# Nanobody substitutions against an ABM domain-containing protein

The target was an ABM domain-containing protein from Solirubrobacterales bacterium.

Target sequence: MAVGLRIKFEGGTQEQYDALHSHMGVDQNPPQGLIFHSAGPIEGGWGVIDFWQSREAFDRFVQSRLQPALQELGDRTMQTPPDVREFPVHNITKP

Starting nanobody, numbered sequentially along the chain: QVQLVESGGGLVQAGGSLRLSCAASGSTLSLYDMGWYRQAPGKERELVAAIKSSDGSTYYADSVKGRFTISRDNAKNTVYLQMNSLKPEDTAVYYCAAKFVFLPKRYWGQGTQVTVSS

Co-folded model of the target and the binder:
């Protein structure tokens, strides 16, 4: 079942996100199972709204790409664990 | 931030089994290394079992190897400790802990009491 993720990095900045996003090469090599990725500033930090074909696909991306990138970048990227709220995706409408 | 709630503790006779649960909210457990700790009366809190977020590899204290099993269910955002062949020395308050991989802080649940009678 496809999942939606509402993610907040408390205190996160555009620079911290850009370092992480470019390091992982997501635009050049999108993770398998990613449906849609969006990110931008929100009150109190940085927000991400993702849709994935399955929770497993997201977890594989976390293990294989996100965690190594966080470790390599250290203090150049997000400095707090993200808040993550998952919801099951019933329907997607595309233009 | 991540919040943890343990359940499944209780009174059990030696040789019995219990399954502890640690339900997480506010974040996803796939981002965290997870552990079960225990603290017996008059002793320091000790690590009992751990499971890494990166590859699912596990660690067990020598005193529980072969008897306890840690597992996770990402769909339910829950970590379990299956405790078999329980002994009176396993009596303790059991705590679930979460650690974001490279940051030092651990997030703790409130604990669940396990009492093993002879």

All structures and changes in binding described here were computed, not measured.

## Ser30 to Asn

Against the starting design, the Ser30 to Asn variant lost heavily on predicted affinity. In the binder's CDR1, Ser30 had rested against and hydrogen-bonded to target Asp59, while its backbone bonded to Gln67. The variant had no reliable binding geometry, so a poor fit for the larger amide was only an inference.

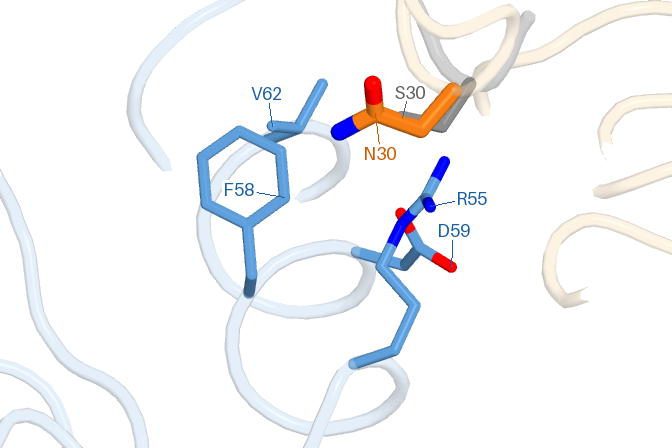
Ser30 to Asn overlaid on the earlier pose near target Asp59 and Val62, with the old side chain gray, the new one orange and target residues blue. Throughout, dashed lines are the polar contacts of just the one model drawn; the discussion ignores those that don't recur across predictions.

## Phe102 to Leu

Introducing Leu for Phe102 in CDR3 brought a steep decline in predicted binding. The ring had lain against Leu70 on a target helix. Leucine preserved hydrophobicity but yielded no dependable model, leaving the cause unresolved.

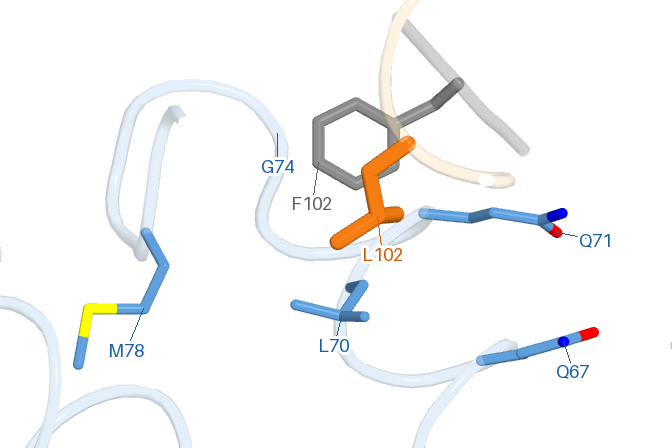
Phe102 to Leu overlaid on the earlier pose near target Leu70, Gln71 and Gly74.

## Phe100 to Leu

With Leu replacing Phe100, the binder was predicted to fall far short of the starting design. This CDR3 ring had bridged target Leu70 and the loop residues Pro81 and Pro82. No convincing complex emerged, perhaps because leucine lacked the broad, flat face that suits proline rings.

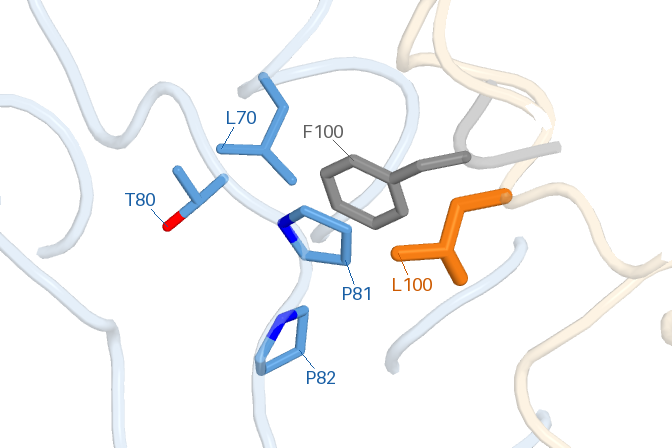
Phe100 to Leu beside target Leu70, Pro81 and Pro82.

## Thr28 to Ile

The Thr28 to Ile variant won on predicted affinity and became the current lead. In CDR1, threonine had hydrogen-bonded to target Arg55 and touched Val84. Isoleucine gave up that bond but nestled among Leu5, Arg55, Phe58 and Val84, while binder Asn77 took up bonding to Arg55. Fuller coverage of this largely nonpolar patch probably helped.

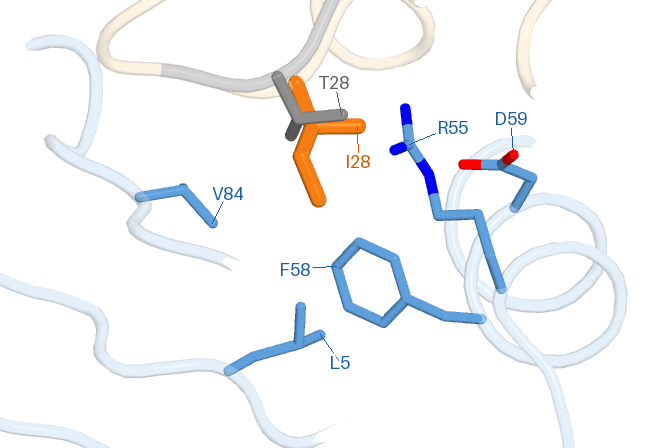
Thr28 to Ile among target Leu5, Arg55, Phe58 and Val84.

## Ser27 to Phe, Ile28 to Ala and Ser30 to Val

Combining Ser27 to Phe, Ile28 to Ala and Ser30 to Val caused a large drop in computed binding. These CDR1 substitutions removed the hydroxyls that had bonded to the target's Pro82 backbone and Asp59, and shortened the side chain covering Phe58. The variant could not be placed reliably, nor any single substitution blamed.

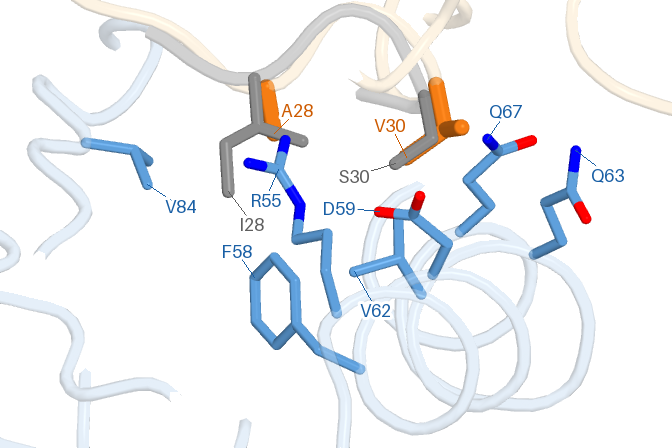
Ser30 to Val and Ile28 to Ala near target Phe58, Asp59 and Val84.

## Leu103 to Ser

With Ser replacing Leu103, the binder was expected to underperform the current lead. This CDR3 leucine had leaned on Gln79 and Thr80 in the target's loop. Serine made no lasting contact, presumably being too short and polar to cover that surface.

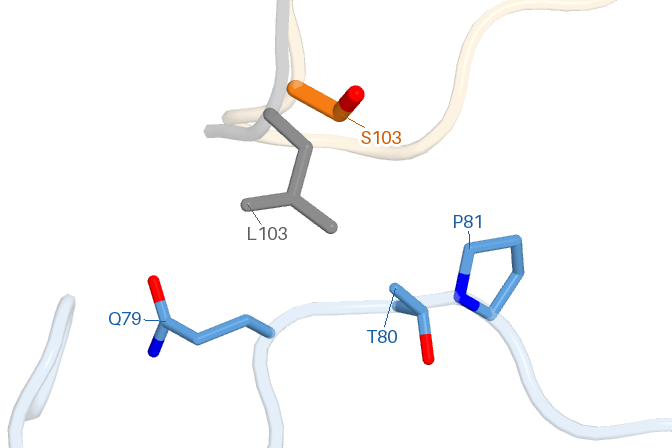
Leu103 to Ser beside target Gln79, Thr80 and Pro81.

## Gly26 to Arg, Ser30 to Gly and Phe102 to Pro

The variant combining Gly26 to Arg, Ser30 to Gly and Phe102 to Pro surpassed the current lead in predicted affinity, and all three were carried forward. In CDR1, Arg26 only grazed target Arg55 and Glu86, whereas glycine had paired with the Val84 backbone. Gly30 traded serine's bonds to Asp59 and Gln67 for a backbone bond to Gln63. Pro102 kept Leu70 and reached Gln71, relinquishing Gly74 and Gln79. These contacts did not readily explain the gain, which belonged to the combination.

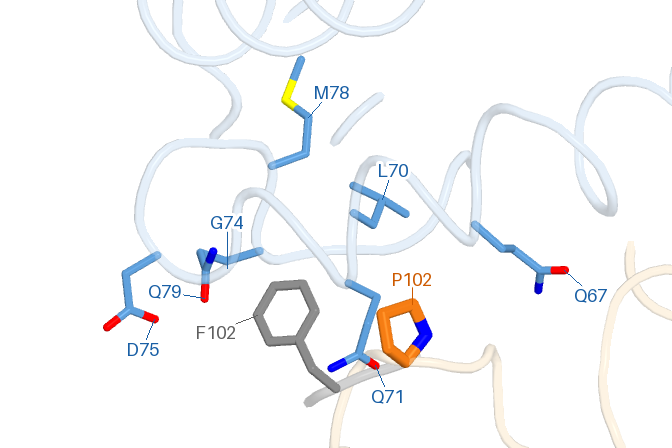
Phe102 to Pro near target Leu70, Gln71, Gly74 and Gln79.

## Tyr107 to Val

Introducing Val for Tyr107 produced no clear shift in predicted binding, and tyrosine stayed. The CDR3 ring had only brushed target Pro81, and valine made no steady contact, suggesting a peripheral position.

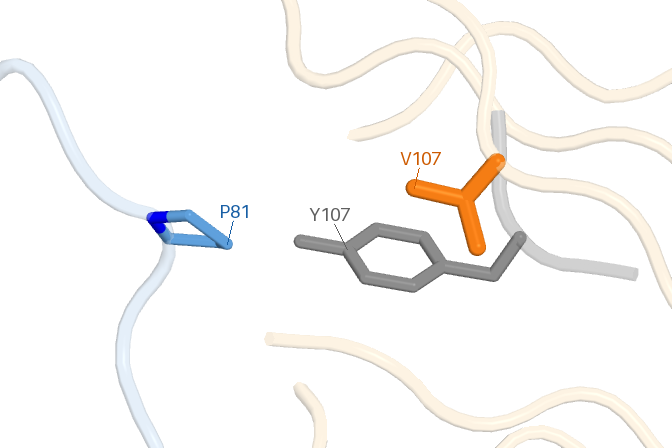
Tyr107 to Val near target Pro81.

## Phe100 to Ser

With Ser replacing Phe100, the binder was predicted to trail the current lead by a wide margin. The ring by then spanned target Val62, Gln67, Leu70, Pro81 and Pro82. Serine gave no trustworthy complex and probably left this mostly hydrophobic site unfilled.

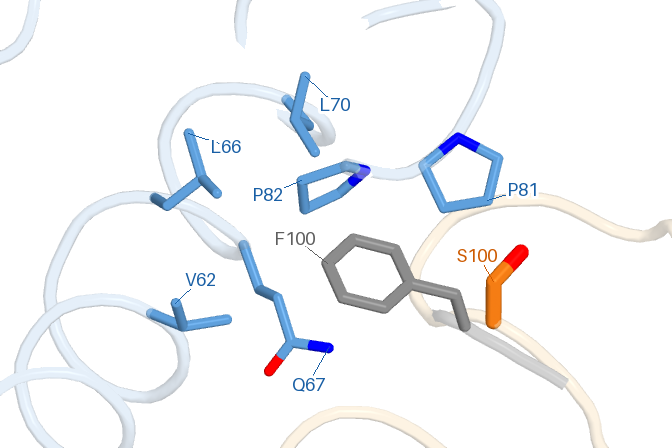
Phe100 to Ser overlaid on the earlier pose among target Val62, Leu70, Pro81 and Pro82.

## Gly30 to Phe

Against the current lead, the Gly30 to Phe variant lost on predicted affinity. The ring lay against target Asp59 and Gln63, but the backbone bonds to Gln63 from binder residues 30 and 53 disappeared. Bulk on this polar helical surface seemed a poor exchange for close backbone approach.

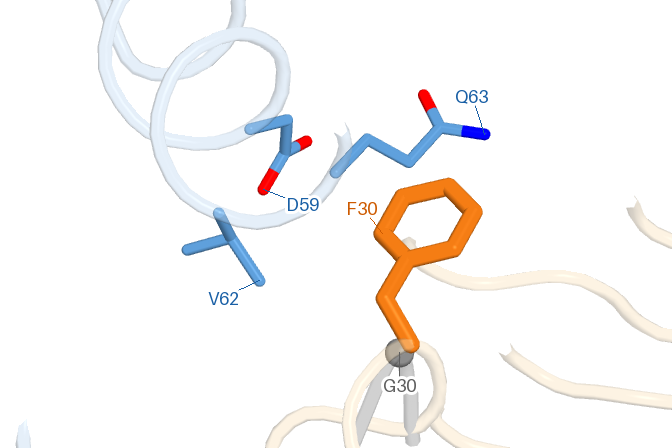
Gly30 to Phe beside target Asp59 and Gln63, with the old binder overlaid on the new pose.

## Ser54 to Ala

Introducing Ala for Ser54 in CDR2 left computed binding about level, and serine was retained. Serine had skimmed target Gln63, and alanine was similarly marginal against Gln63, Gln67 and Gln71. Binder Ser53 lost its backbone bond to Gln63, apparently at little net cost.

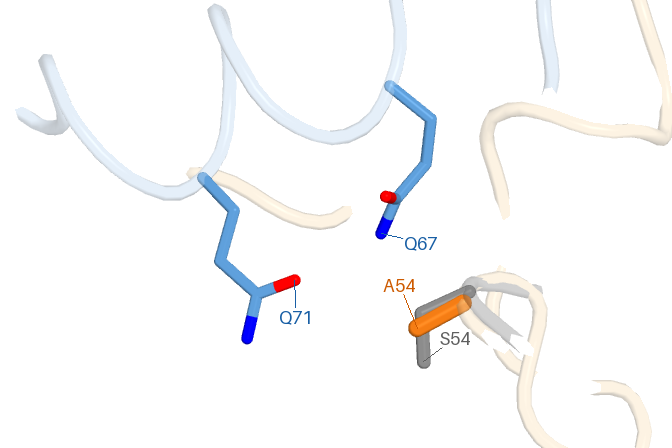
Ser54 to Ala near target Gln67 and Gln71, with the old binder overlaid on the new pose.

## Leu31 to Ile

With Ile replacing Leu31, the binder was predicted to outbind the current lead by a wide margin, and it became the new lead. In CDR1, leucine had contacted target Asp59 and Val62, with a backbone bond to Gln67. Isoleucine lost that bond but kept the packing and reached Phe58. Binder Arg26 also settled onto Asp83 and Val84, and Ser27 paired with the Val84 backbone. Moving the side-chain branch closer to the backbone may thus have seated the whole loop better.

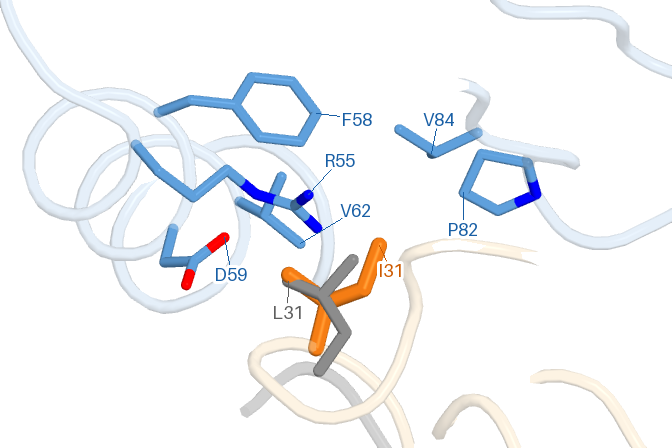
Leu31 to Ile among target Phe58, Asp59, Val62 and Val84.

## Phe100 to Ile

The Phe100 to Ile variant fell far behind the current lead in predicted affinity. Isoleucine kept the ring's contacts with target Gln67, Pro81 and Pro82 but missed Val62 and Leu70, and binder Arg26 and Ser27 lost their hold on Val84. As with leucine, hydrophobicity without the ring's reach appeared insufficient.

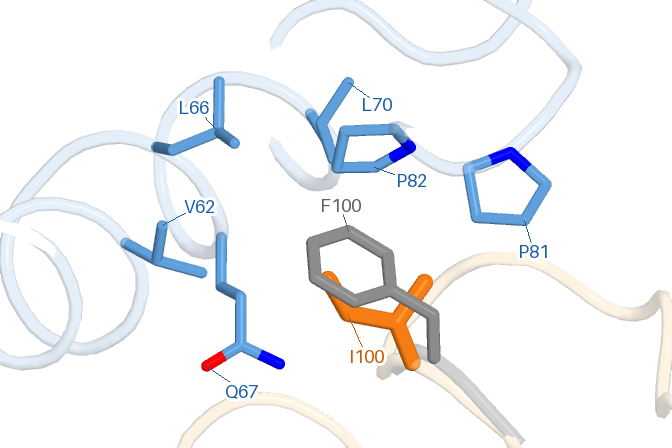
Phe100 to Ile among target Val62, Gln67, Leu70, Pro81 and Pro82.

## Leu103 to Glu

Introducing Glu for Leu103 sharply reduced predicted binding. Leucine had covered target Gln79, Thr80 and Pro81, whereas glutamate scarcely reached them, and the binder shifted, rearranging its CDR1 contacts. A carboxylate is costly to strip of water, and this uncharged stretch probably offered little compensation.

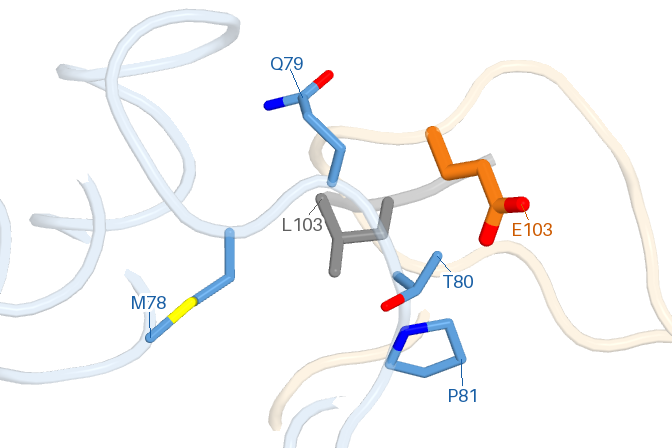
Leu103 to Glu beside target Gln79, Thr80 and Pro81.

## Val101 to Ile

With Ile replacing Val101, the binder was expected to track the current lead closely, and valine remained. Both CDR3 residues hydrogen-bonded to target Gln67 through their backbone, which likely explained the indifference to an extra carbon.

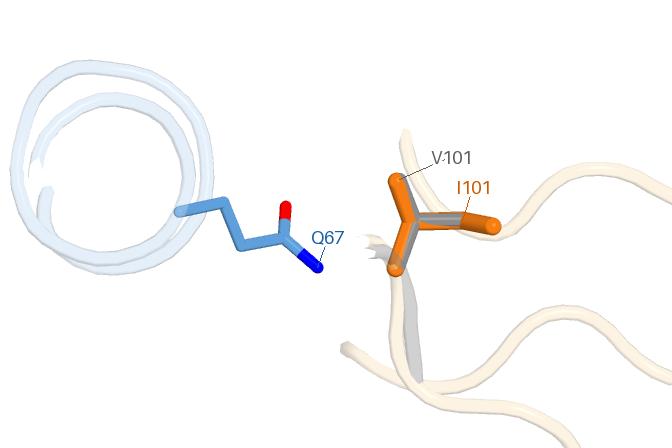
Val101 to Ile beside target Gln67.

## Ile28 to Glu

The Ile28 to Glu variant lost to the current lead on predicted affinity. Isoleucine by then only lightly touched target Arg55, Pro82 and Val84. Glutamate formed a salt bridge with Arg55, bonded to the Val84 and Glu86 backbones, and lay against Arg85 and Glu86. However, it approached the like charge of Glu86, and binder Arg26 lost its salt bridge to Asp83. These costs may have outweighed the new bonds.

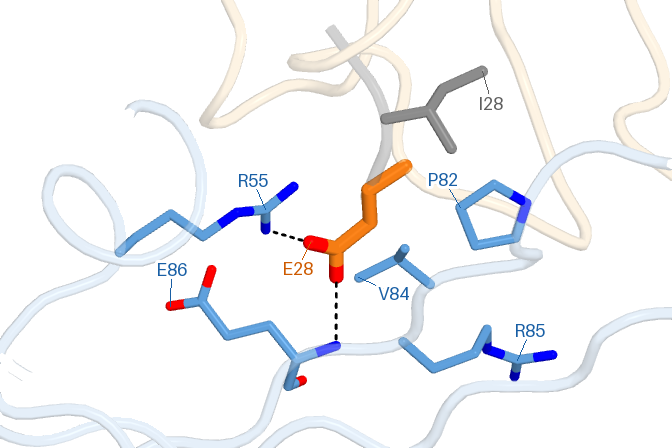
Ile28 to Glu near target Arg55, Val84, Arg85 and Glu86.

## Ile31 to Val

Introducing Val for Ile31 weakened predicted binding. Valine preserved the contacts with target Asp59 and Val62 but, like leucine, missed Phe58. Branching near the backbone apparently needed isoleucine's extra length as well.

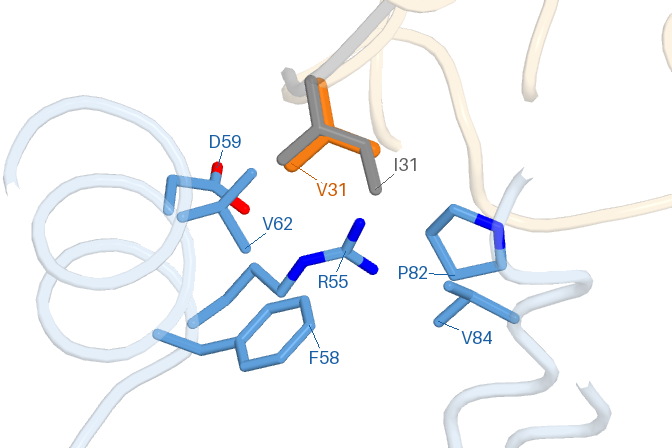
Ile31 to Val among target Phe58, Asp59 and Val62.

## Arg26 to Gly

With Arg26 returned to Gly, the binder was predicted to underperform the current lead severely. Arginine had stretched along target Asp83, Val84 and Arg85, forming a salt bridge with Asp83 despite the like charge of Arg85. Glycine regained its backbone pairing with Val84, but the binder shifted and lost the backbone bonds from its Ser27 and Gly30. This reversal isolated Arg26 as important in this background, probably as an anchor for CDR1.

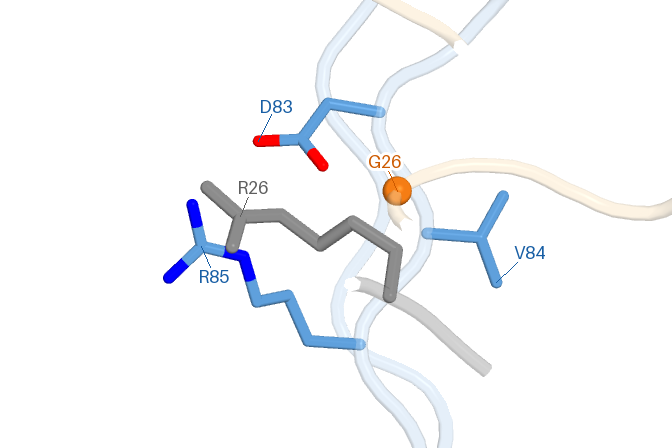
Arg26 to Gly beside target Asp83, Val84 and Arg85.

## What the target wanted from a binder

The best design overall carried Arg26, Ile28, Gly30, Ile31 and Pro102, and was predicted to bind far better than the starting nanobody.

Final sequence: QVQLVESGGGLVQAGGSLRLSCAASRSILGIYDMGWYRQAPGKERELVAAIKSSDGSTYYADSVKGRFTISRDNAKNTVYLQMNSLKPEDTAVYYCAAKFVPLPKRYWGQGTQVTVSS

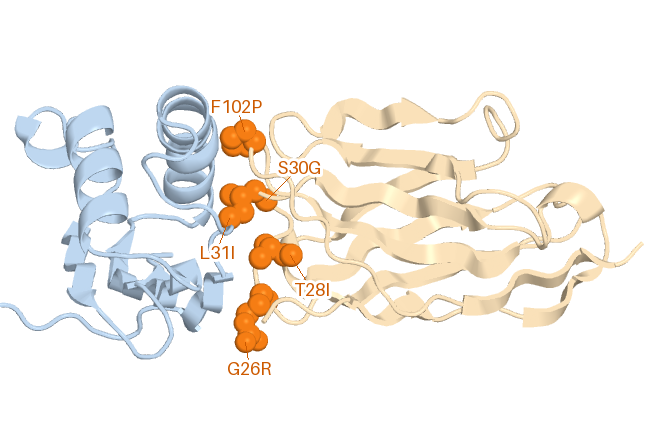
The final complex, with the target pale blue, the binder pale orange and side chains differing from the start shown as orange spheres.

The predictions favored an interface carried by CDR1 and CDR3. Binder position 100 called for phenylalanine, spanning the target's helical surface and its Pro81 and Pro82. Position 31 preferred isoleucine, which reached Phe58, and position 103 preferred leucine against the loop from Gln79 to Pro81. Position 26 favored arginine, paired with target Asp83, while neighboring Ser27 supplied backbone bonds to Arg55 and Val84.

Isoleucine was the preferred residue at binder position 28, although its final contacts were light. Gly30 and Pro102 suited the lead, but their individual gains were never isolated. Positions 54, 101 and 107 tolerated the substitutions tried.

The predictions argued against smaller side chains at binder positions 26, 31 and 100, bulk at 30, polar residues at 103 and glutamate at 28. Even conservative exchanges, such as leucine for phenylalanine at 100 or 102, could be costly, and new contacts were no advantage when they displaced better ones.